Biochemist: The target is a cupin type-2 domain-containing protein from Bacteroidales.

Target sequence: MTQPTHPIGQEINAFGQVINNKELMLVHLRLKSGEQVPPHDHKGQEVFFTVVAGTVEVTLDETETYRLSTGTVLHFPGEARVGVKAVEESEFFVYLINRQ

Starting minibinder sequence: GEAERIARALAKFRDLDPELAPYIEIKGIRKNEETGGYDIIVQVKPDPEIRFVFQLPRSLIDEPGGPAKFMLILIRTAVEHNPRAREAIRRAQ

Folding the sequences together gives this model.
């Protein structure tokens, strides 16, 4: 009998904007200690920010600040302007889920 | 025009990382009509077959200093995790 040659899953270990389709964008980045991503928004999307290494400070609308480390997911609407500051060398995923 | 202004803003990543800058060429900047942002095509000069396409949202493009900082983060991350690109740059140094 023939075996399927198409695996169901695909491991993604790349960095950058690693998925971008009509359902979502997945971003995988590493920041050096003290490095910052300037405030910007993601209108029409729901944002899920998760740290896999290190510690970042995520600021929303330039007023609310969350200190995130491994094990926490921060969720916010994409209309909020998000800025990121790496407290130490840090690695994180951001899921940007398109709304209907 | 706007594309020329954006190209100049993006090129300032070279000031932020002058050691990486000689090995990177911005090959194209195109408005993405679906998103209102821009698609940026980047080539690794010592190995021209290596190209990356980055998407920058409109709000980041409008933030002062935003294009240069975000472009550097994207380029550095992509290069550092591409063994062929890392080797090509290391050998050209």
């Amino acid at each position: 009998m023939t075996q399927p040659t198409h695996p169901i899953g695909q491991e993604i270990n790349a960095f950058g904007q690693v998925i971008n389709n009509k359902e979502l964008m997945l971003v995988h980045l590493r920041l050096k200690s003290g490095e910052q991503v300037p405030p910007h928004d993601h209108k029409g999307q729901e944002v899920f920010f998760t740290v896999v290494a290190g510690t970042v400070e995520v600021t929303l609308d330039e007023t609310e600040t969350y200190r995130l480390s491994t094990g926490t997911v921060l969720h916010f609407p994409g209309e909020a302007r998000v800025g990121v500051k790496a407290v130490e060398e840090s690695e994180f995923f951001v899921y940007l889920i398109n709304r209907q | 025009g706007e594309a020329e202004r954006i190209a100049r803003a993006l090129a300032k990543f070279r000031d932020l990382d002058p050691e990486l800058a000689p090995y990177i060429e911005i090959k194209g900047i195109r408005k993405n009509e679906e998103t209102g942002g821009y698609d940026i095509i980047v080539q690794v000069k010592p190995d021209p077959e290596i190209r990356f396409v980055f998407q920058l949202p409109r709000s980041l493009i409008d933030e002062p200093g935003g294009p240069a900082k975000f472009m550097l983060i994207l380029i550095r991350t992509a290069v550092e995790h591409n063994p062929r690109a890392r080797e090509a740059i290391r050998r050209a140094q």

Structural biologist: Every structure and binding outcome here is computed, with nothing measured.

Biochemist: The binder's Gln55, in strand 3, makes a backbone hydrogen bond to target Gln17, hydrogen-bonds to Asn20 and rests against Met25. What's the binding verdict on Q55P?

Structural biologist: Unfavorable: weaker predicted binding, so the starting design remains our template. The candidate has no reliable placement on the target. Proline lacks a backbone NH and fits strands poorly, so it probably disrupts the pairing with Gln17.

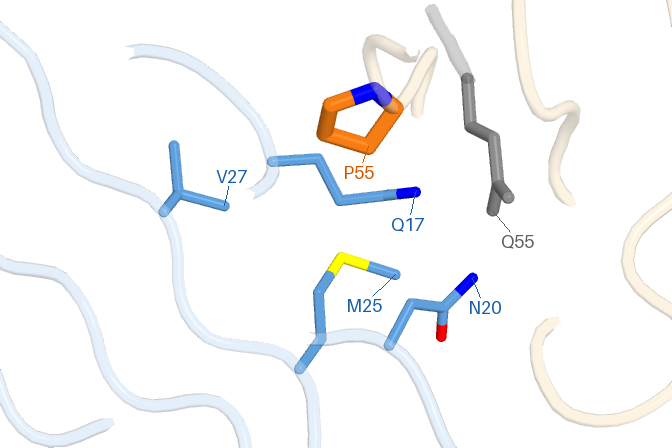
Q55P, with the old side chain in gray, the new one in orange, and target Gln17, Asn20, Met25 and Val27 in blue. Dashes in these pictures mark polar contacts in a single prediction; the text follows the consensus of the predictions, so the two can differ.

Biochemist: Glu63, in a binder loop, forms a salt bridge with target Arg81. Is E63Q positive, negative or null for affinity?

Structural biologist: Strongly positive in the prediction, and this becomes the template. Gln63 trades the salt bridge for a hydrogen bond to the backbone of target Pro39. Binder Phe54, Phe70 and Leu74 gain contacts with target Gln17, His40 and Gly16, respectively, while the bond to Asn20 goes. The gain may reflect that broader settling more than any single bond.

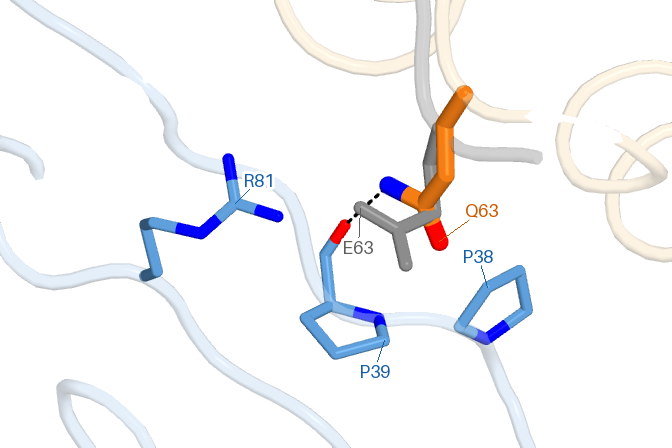
E63Q beside target Pro38, Pro39 and Arg81.

Biochemist: In binder helix 2, Phe70 touches target Val37 and His40, while Thr77 lies against Phe15 and Leu29 and hydrogen-bonds to the Arg30 backbone. How would you characterize F70Y with T77N?

Structural biologist: Favorable: modelled binding improves, and both changes enter the template. Tyr70 keeps Val37 but loses His40, and Asn77 retains threonine's partners. Elsewhere, the bond to target Asn20 returns and binder Ser59 meets His40, while packing against target Gly16 and Arg30 is lost. These shifts don't reveal which change helps.

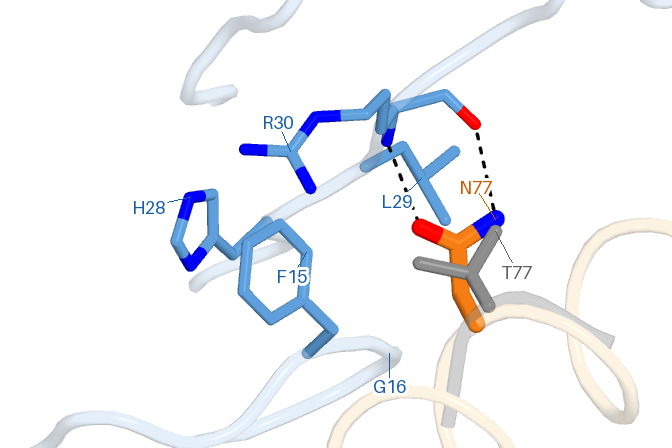
T77N among target Phe15, Gly16, His28, Leu29 and Arg30.

Biochemist: On that helix, Leu74 leans on target Gln17, and Ala78 grazes Phe15. Is L74T with A78F harmful or helpful?

Structural biologist: Very harmful, the prediction suggests. Thr74 has no lasting target contact, and Phe78 still only grazes Phe15, although binder Tyr70 gains a hydrogen bond to Gln17. Replacing leucine with a shorter, more polar residue less suited to helices could cost packing, but the added ring may also be responsible.

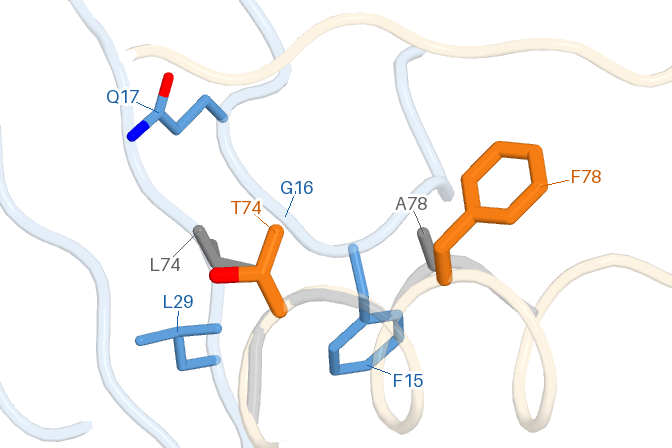
L74T and A78F near target Phe15, Gly16, Gln17 and Leu29.

Biochemist: Arg76, also in helix 2, forms a salt bridge with target Glu35 and lies against Lys32 despite their like charges. What's the verdict on R76Q?

Structural biologist: Unfavorable: much weaker predicted binding, with no dependable bound arrangement. Glutamine is shorter and uncharged, so I infer that pairing with Glu35 matters more than relieving any repulsion from Lys32.

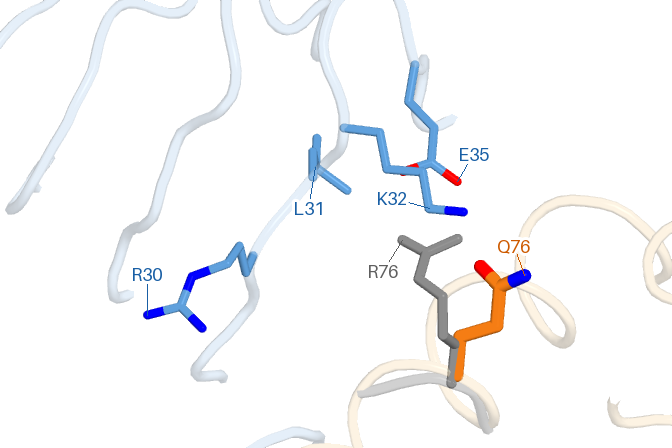
R76Q laid onto the template's pose, with target Arg30, Leu31, Lys32 and Glu35.

Biochemist: Ile40, in binder strand 2, has no consistent contact with the target. How do you rate I40V?

Structural biologist: Null for predicted affinity, most likely, so the template keeps isoleucine. Valine doesn't engage the target either, which may explain the tolerance, though binder Gln55 loses its Asn20 bond and Ser59 its His40 packing.

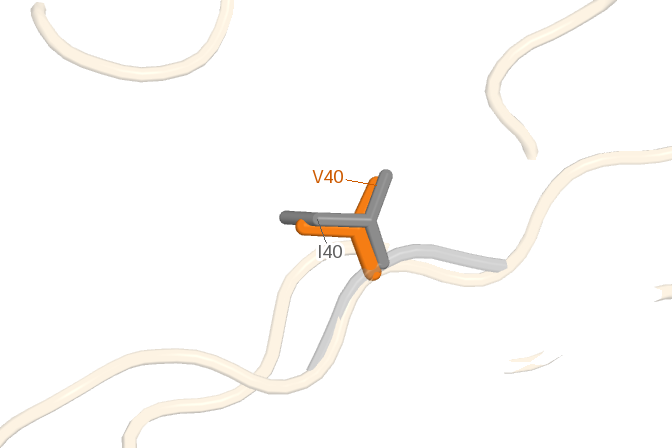
I40V, with no target residue close enough to draw.

Biochemist: In the binder loop, Leu60 sits against target Pro38 and His40, while Gln63 now only brushes Pro39 and Arg81. What is the effect of L60Y with Q63G?

Structural biologist: Unfavorable: computed binding suffers. Tyr60 contacts and hydrogen-bonds to target His40 and His42 but leaves Pro38, and Gly63 has no steady partner. Binder Lys69 even gains a salt bridge to target Glu35. Lost packing on the proline ring or a floppier loop might outweigh these additions.

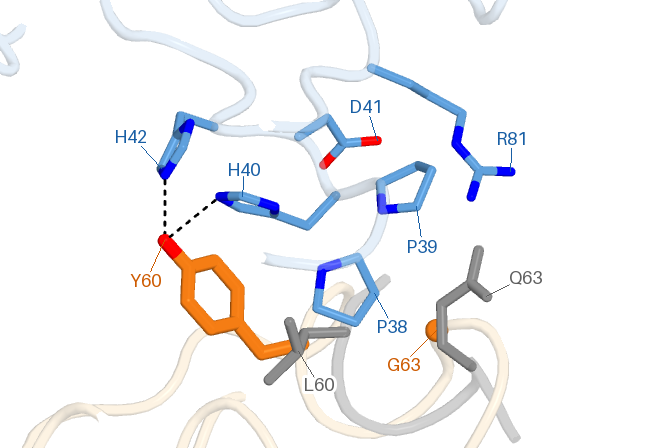
L60Y and Q63G with target Pro38, Pro39, His40, Asp41, His42 and Arg81.

Biochemist: Val53, in binder strand 3, scarcely reaches target Gln17. Does V53L help or harm?

Structural biologist: Neither, by the prediction. Leucine makes the same marginal contact, so its extra carbon seems to find nothing useful to cover.

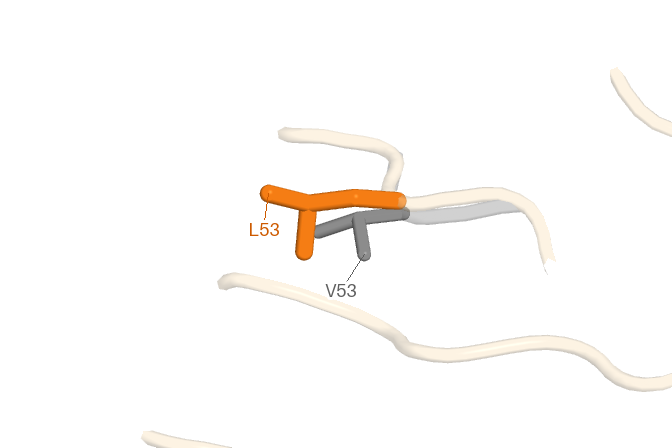
V53L, with no target residue near enough to show.

Biochemist: Binder Gly66, in helix 2, is similarly marginal against target Pro38. What's the verdict on G66P together with V53A?

Structural biologist: Indifferent: no real change in expected binding, so neither is kept. Ala53 still skims Gln17, and Pro66 settles against Pro38, while binder Ser59 loses its His40 packing. Proline is probably tolerated because it lies early in the helix.

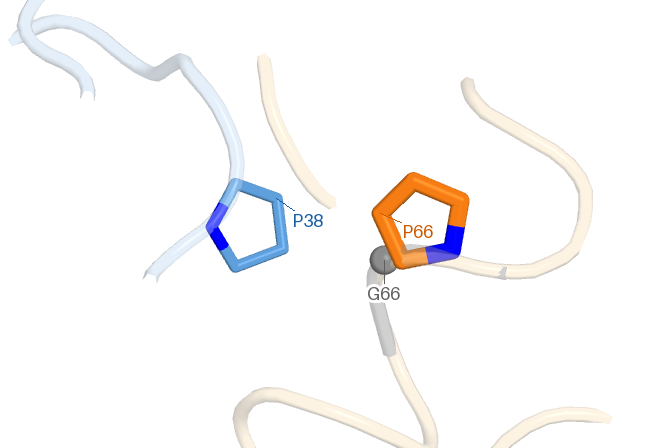
G66P beside target Pro38.

Biochemist: Binder loop residue Ser59 touches target His40 and hydrogen-bonds to Asp41, including its backbone. Gln63 lightly contacts Pro39 and Arg81. How do you rate S59D with Q63E?

Structural biologist: Most likely null for modelled affinity. Both new carboxylates form salt bridges with target Arg81. Asp59 keeps the His40 contact and the bond to the Asp41 backbone, but brings its negative charge close to that aspartate's own. Attraction and repulsion may roughly cancel.

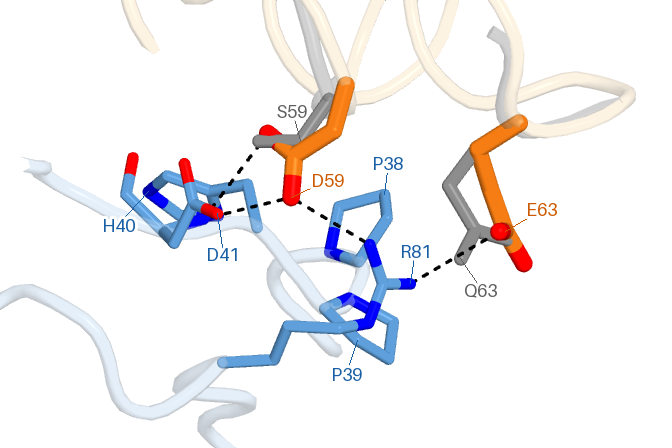
S59D and Q63E with target Pro38, Pro39, His40, Asp41 and Arg81.

Biochemist: In helix 2, Ile73 nestles against target Leu29, Leu31 and Glu35, and Asn77 meets Phe15, Leu29 and the Arg30 backbone. How would you describe I73K with N77M?

Structural biologist: Unfavorable: predicted binding suffers badly, and no trustworthy pose emerges. Lysine would put a charge against two leucines, and methionine lacks asparagine's hydrogen-bonding amide. Either could be to blame.

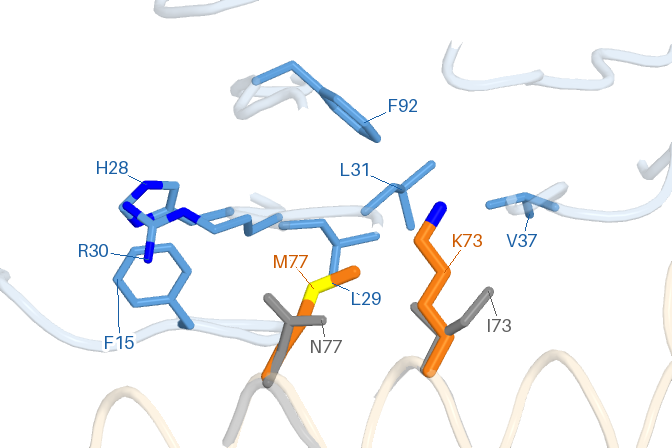
I73K and N77M laid onto the template's pose, near target Phe15, Leu29, Arg30, Leu31 and Val37.

Biochemist: With the template's Asn77 in that same site and Gln63 at the fringe of target Pro39 and Arg81, is Q63D with N77S harmful or helpful?

Structural biologist: Apparently very harmful to computed binding. Asp63 just brushes target Pro38, while Ser77 retains asparagine's partners, including the Arg30 backbone bond. The contacts don't explain so large a drop.

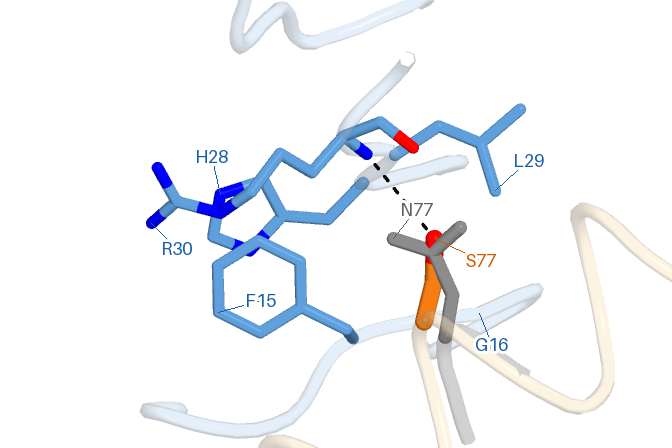
N77S among target Phe15, Gly16, His28, Leu29 and Arg30.

Biochemist: Lys69, in helix 2, rests on target Pro38. What's the verdict on K69M combined with N77E, at the position facing Phe15 and Leu29?

Structural biologist: Unfavorable: far weaker predicted binding, in a different pose. Met69 now meets target Gly16, Gln17, Val27 and Leu29, while Glu77 touches His40, approaches the like-charged Asp41 and pairs with Arg81. A carboxylate may be unwelcome at the original, largely nonpolar site, though this candidate doesn't separate the changes.

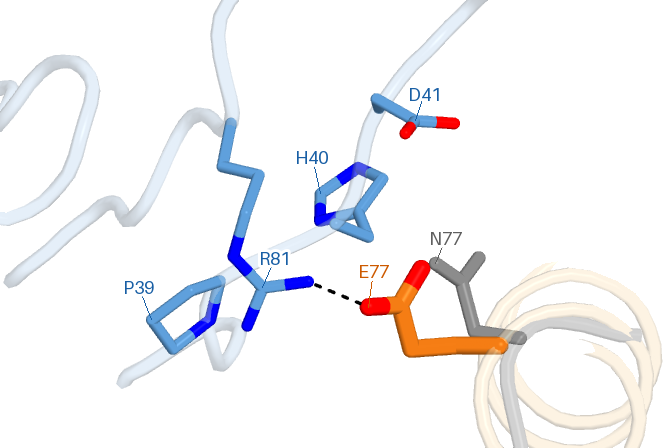
N77E with the old binder laid onto the new pose, beside target Pro39, His40, Asp41 and Arg81.

Biochemist: Back to binder Ser59, with its contacts to target His40 and Asp41. Is S59Y positive, negative or null?

Structural biologist: Null, as predicted affinity goes. Tyr59 gives up the Asp41 bonds, spreads over target Pro39, His40 and Arg81, and hydrogen-bonds to that arginine. Helix 2 gains some contacts and the bond to target Asn20 is lost. It looks like an even trade, and serine stays.

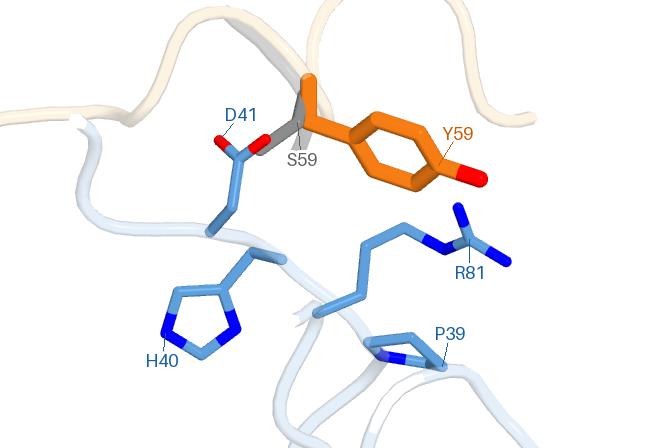
S59Y with target Pro39, His40, Asp41 and Arg81.

Biochemist: Binder Ile73 covers target Leu29, Leu31 and Glu35, and Asn77 adjoins Phe15, Leu29 and Arg30. What effect does I73A with N77K have?

Structural biologist: Unfavorable: modelled binding falls sharply, and the binder can't be placed with confidence. Alanine would remove much of the nonpolar packing, while lysine would add a positive charge near Arg30. Their shares of the loss are unknown.

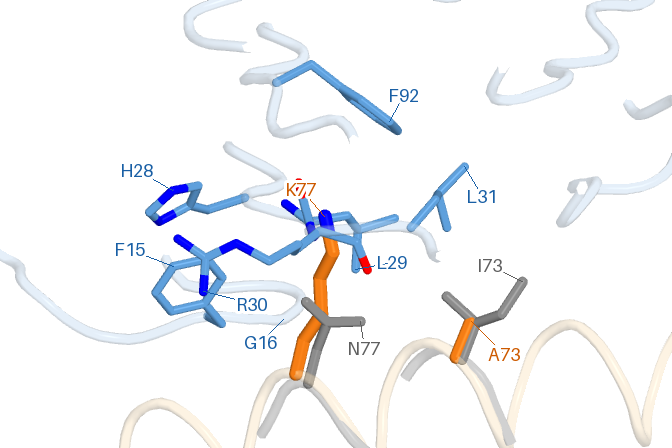
I73A and N77K laid onto the template's pose, near target Phe15, Leu29, Arg30 and Leu31.

Biochemist: Ala78, in helix 2, makes only glancing contact with target Phe15. Is A78M harmful or helpful?

Structural biologist: Neither, the prediction suggests. Met78 reaches target Gly16, as does binder Leu74, and Tyr70 bonds to Gln17, while the Asn20 bond disappears. There seems to be room for a flexible side chain here, but little reward.

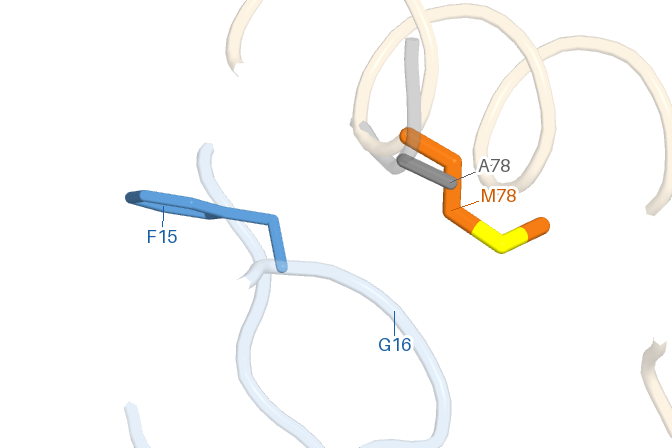
A78M beside target Phe15 and Gly16.

Biochemist: Gly1, at the binder's amino terminus, has no stable target contact. What's the verdict on G1S?

Structural biologist: Favorable: stronger predicted binding, and it joins the template. Ser1 has no stable target contact either. Binder Tyr70 and Leu74 pick up target His40 and Gly16, respectively, while Gln55 loses Asn20 and Ser59 loses His40. These distant shifts offer no clear explanation.

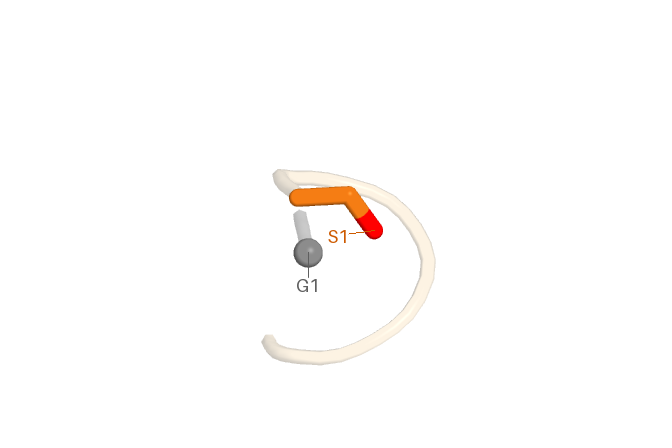
G1S, with no target residue within drawing range.

Biochemist: In this template, Gln63 hydrogen-bonds to the backbone of target Pro39. How do you rate Q63D alone?

Structural biologist: Null for computed affinity, most likely. Asp63 loses that bond and only skims target Pro38, so the bond appears dispensable. This also points to N77S as the likelier culprit in the earlier pair with Q63D, although the template differs slightly.

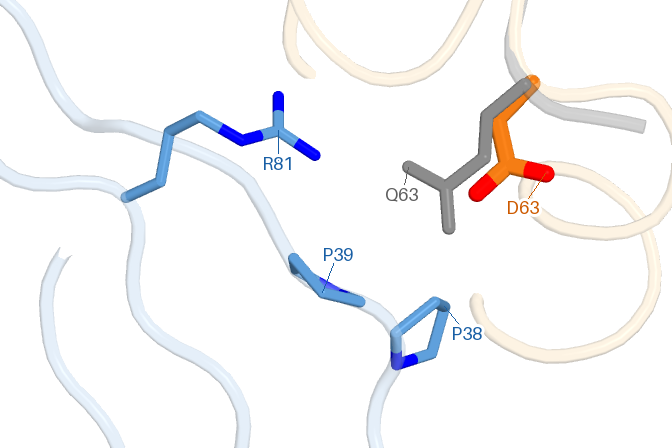
Q63D near target Pro38, Pro39 and Arg81.

Biochemist: Binder Ser59 still bonds to target Asp41, and Leu60 lies on Pro38 and His40. How would you characterize S59L with L60Y?

Structural biologist: Unfavorable: expected binding suffers greatly. Leu59 touches target His40, Asp41 and Arg81 without serine's hydrogen bonds. Tyr60 keeps leucine's partners and bonds to His40 and the Pro38 backbone, while binder Tyr70 loses His40. Since S59Y sheds the Asp41 bonds harmlessly, crowding by tyrosine at position 60 is plausible, but unproven.

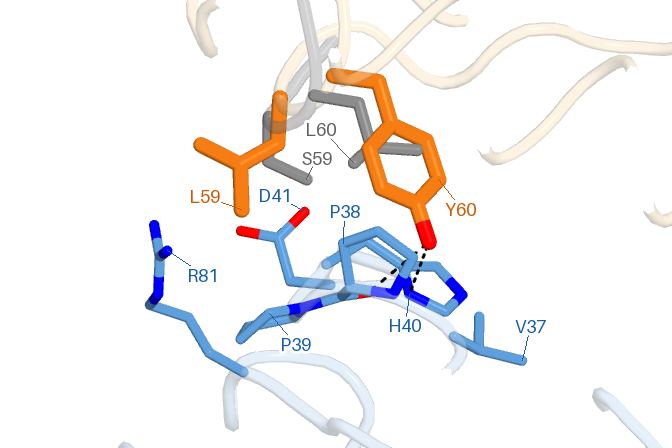
S59L and L60Y with target Val37, Pro38, Pro39, His40, Asp41 and Arg81.

Biochemist: Which design comes out best overall?

Structural biologist: The one carrying G1S, E63Q, F70Y and T77N. It is predicted to bind far better than the start, with a confidently modelled interface.

Final sequence: SEAERIARALAKFRDLDPELAPYIEIKGIRKNEETGGYDIIVQVKPDPEIRFVFQLPRSLIDQPGGPAKYMLILIRNAVEHNPRAREAIRRAQ

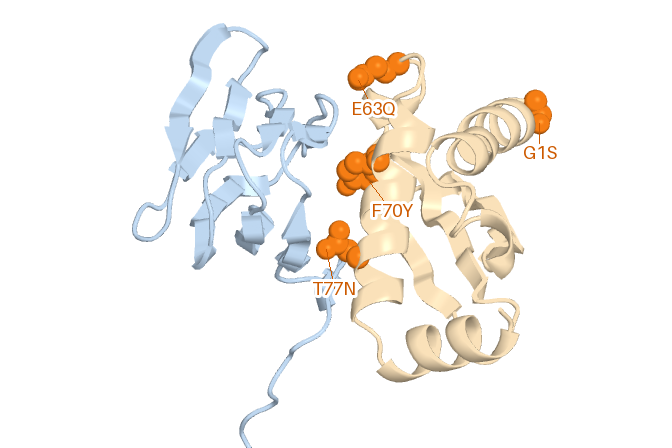
The whole final complex, with the target pale blue, the binder pale orange and side chains that differ from the start as orange spheres.

Biochemist: So what does this target want from a binder?

Structural biologist: The predictions favor a helix combining nonpolar packing with well-placed polar groups. Binder Ile73 covers target Leu29, Leu31 and Val37, Leu74 lies over Gly16 and Gln17, and Tyr70 sets its ring against Val37 and His40. Positively charged Arg76 pairs with target Glu35, while the neutral amide of Asn77, with His81 nearby, suits the patch around Phe15 and Arg30.

Beside the helix, they favor a strand whose position 55 can make a backbone bond to target Gln17, and a loop with leucine at 60 against Pro38 and His40. Glutamine at binder position 63 brings a large early gain, though aspartate later does about as well. Binder positions 40, 53, 59, 66 and 78 tolerate some changes without benefit.

The predictions argue most directly against proline at 55 and trading Arg76 for glutamine. From paired changes, they also caution against tyrosine at 60, alanine or lysine at 73, threonine at 74 with phenylalanine at 78, and serine, methionine or a charge at 77. Extra contacts alone are a poor guide, since several candidates gain them with no improvement in predicted binding.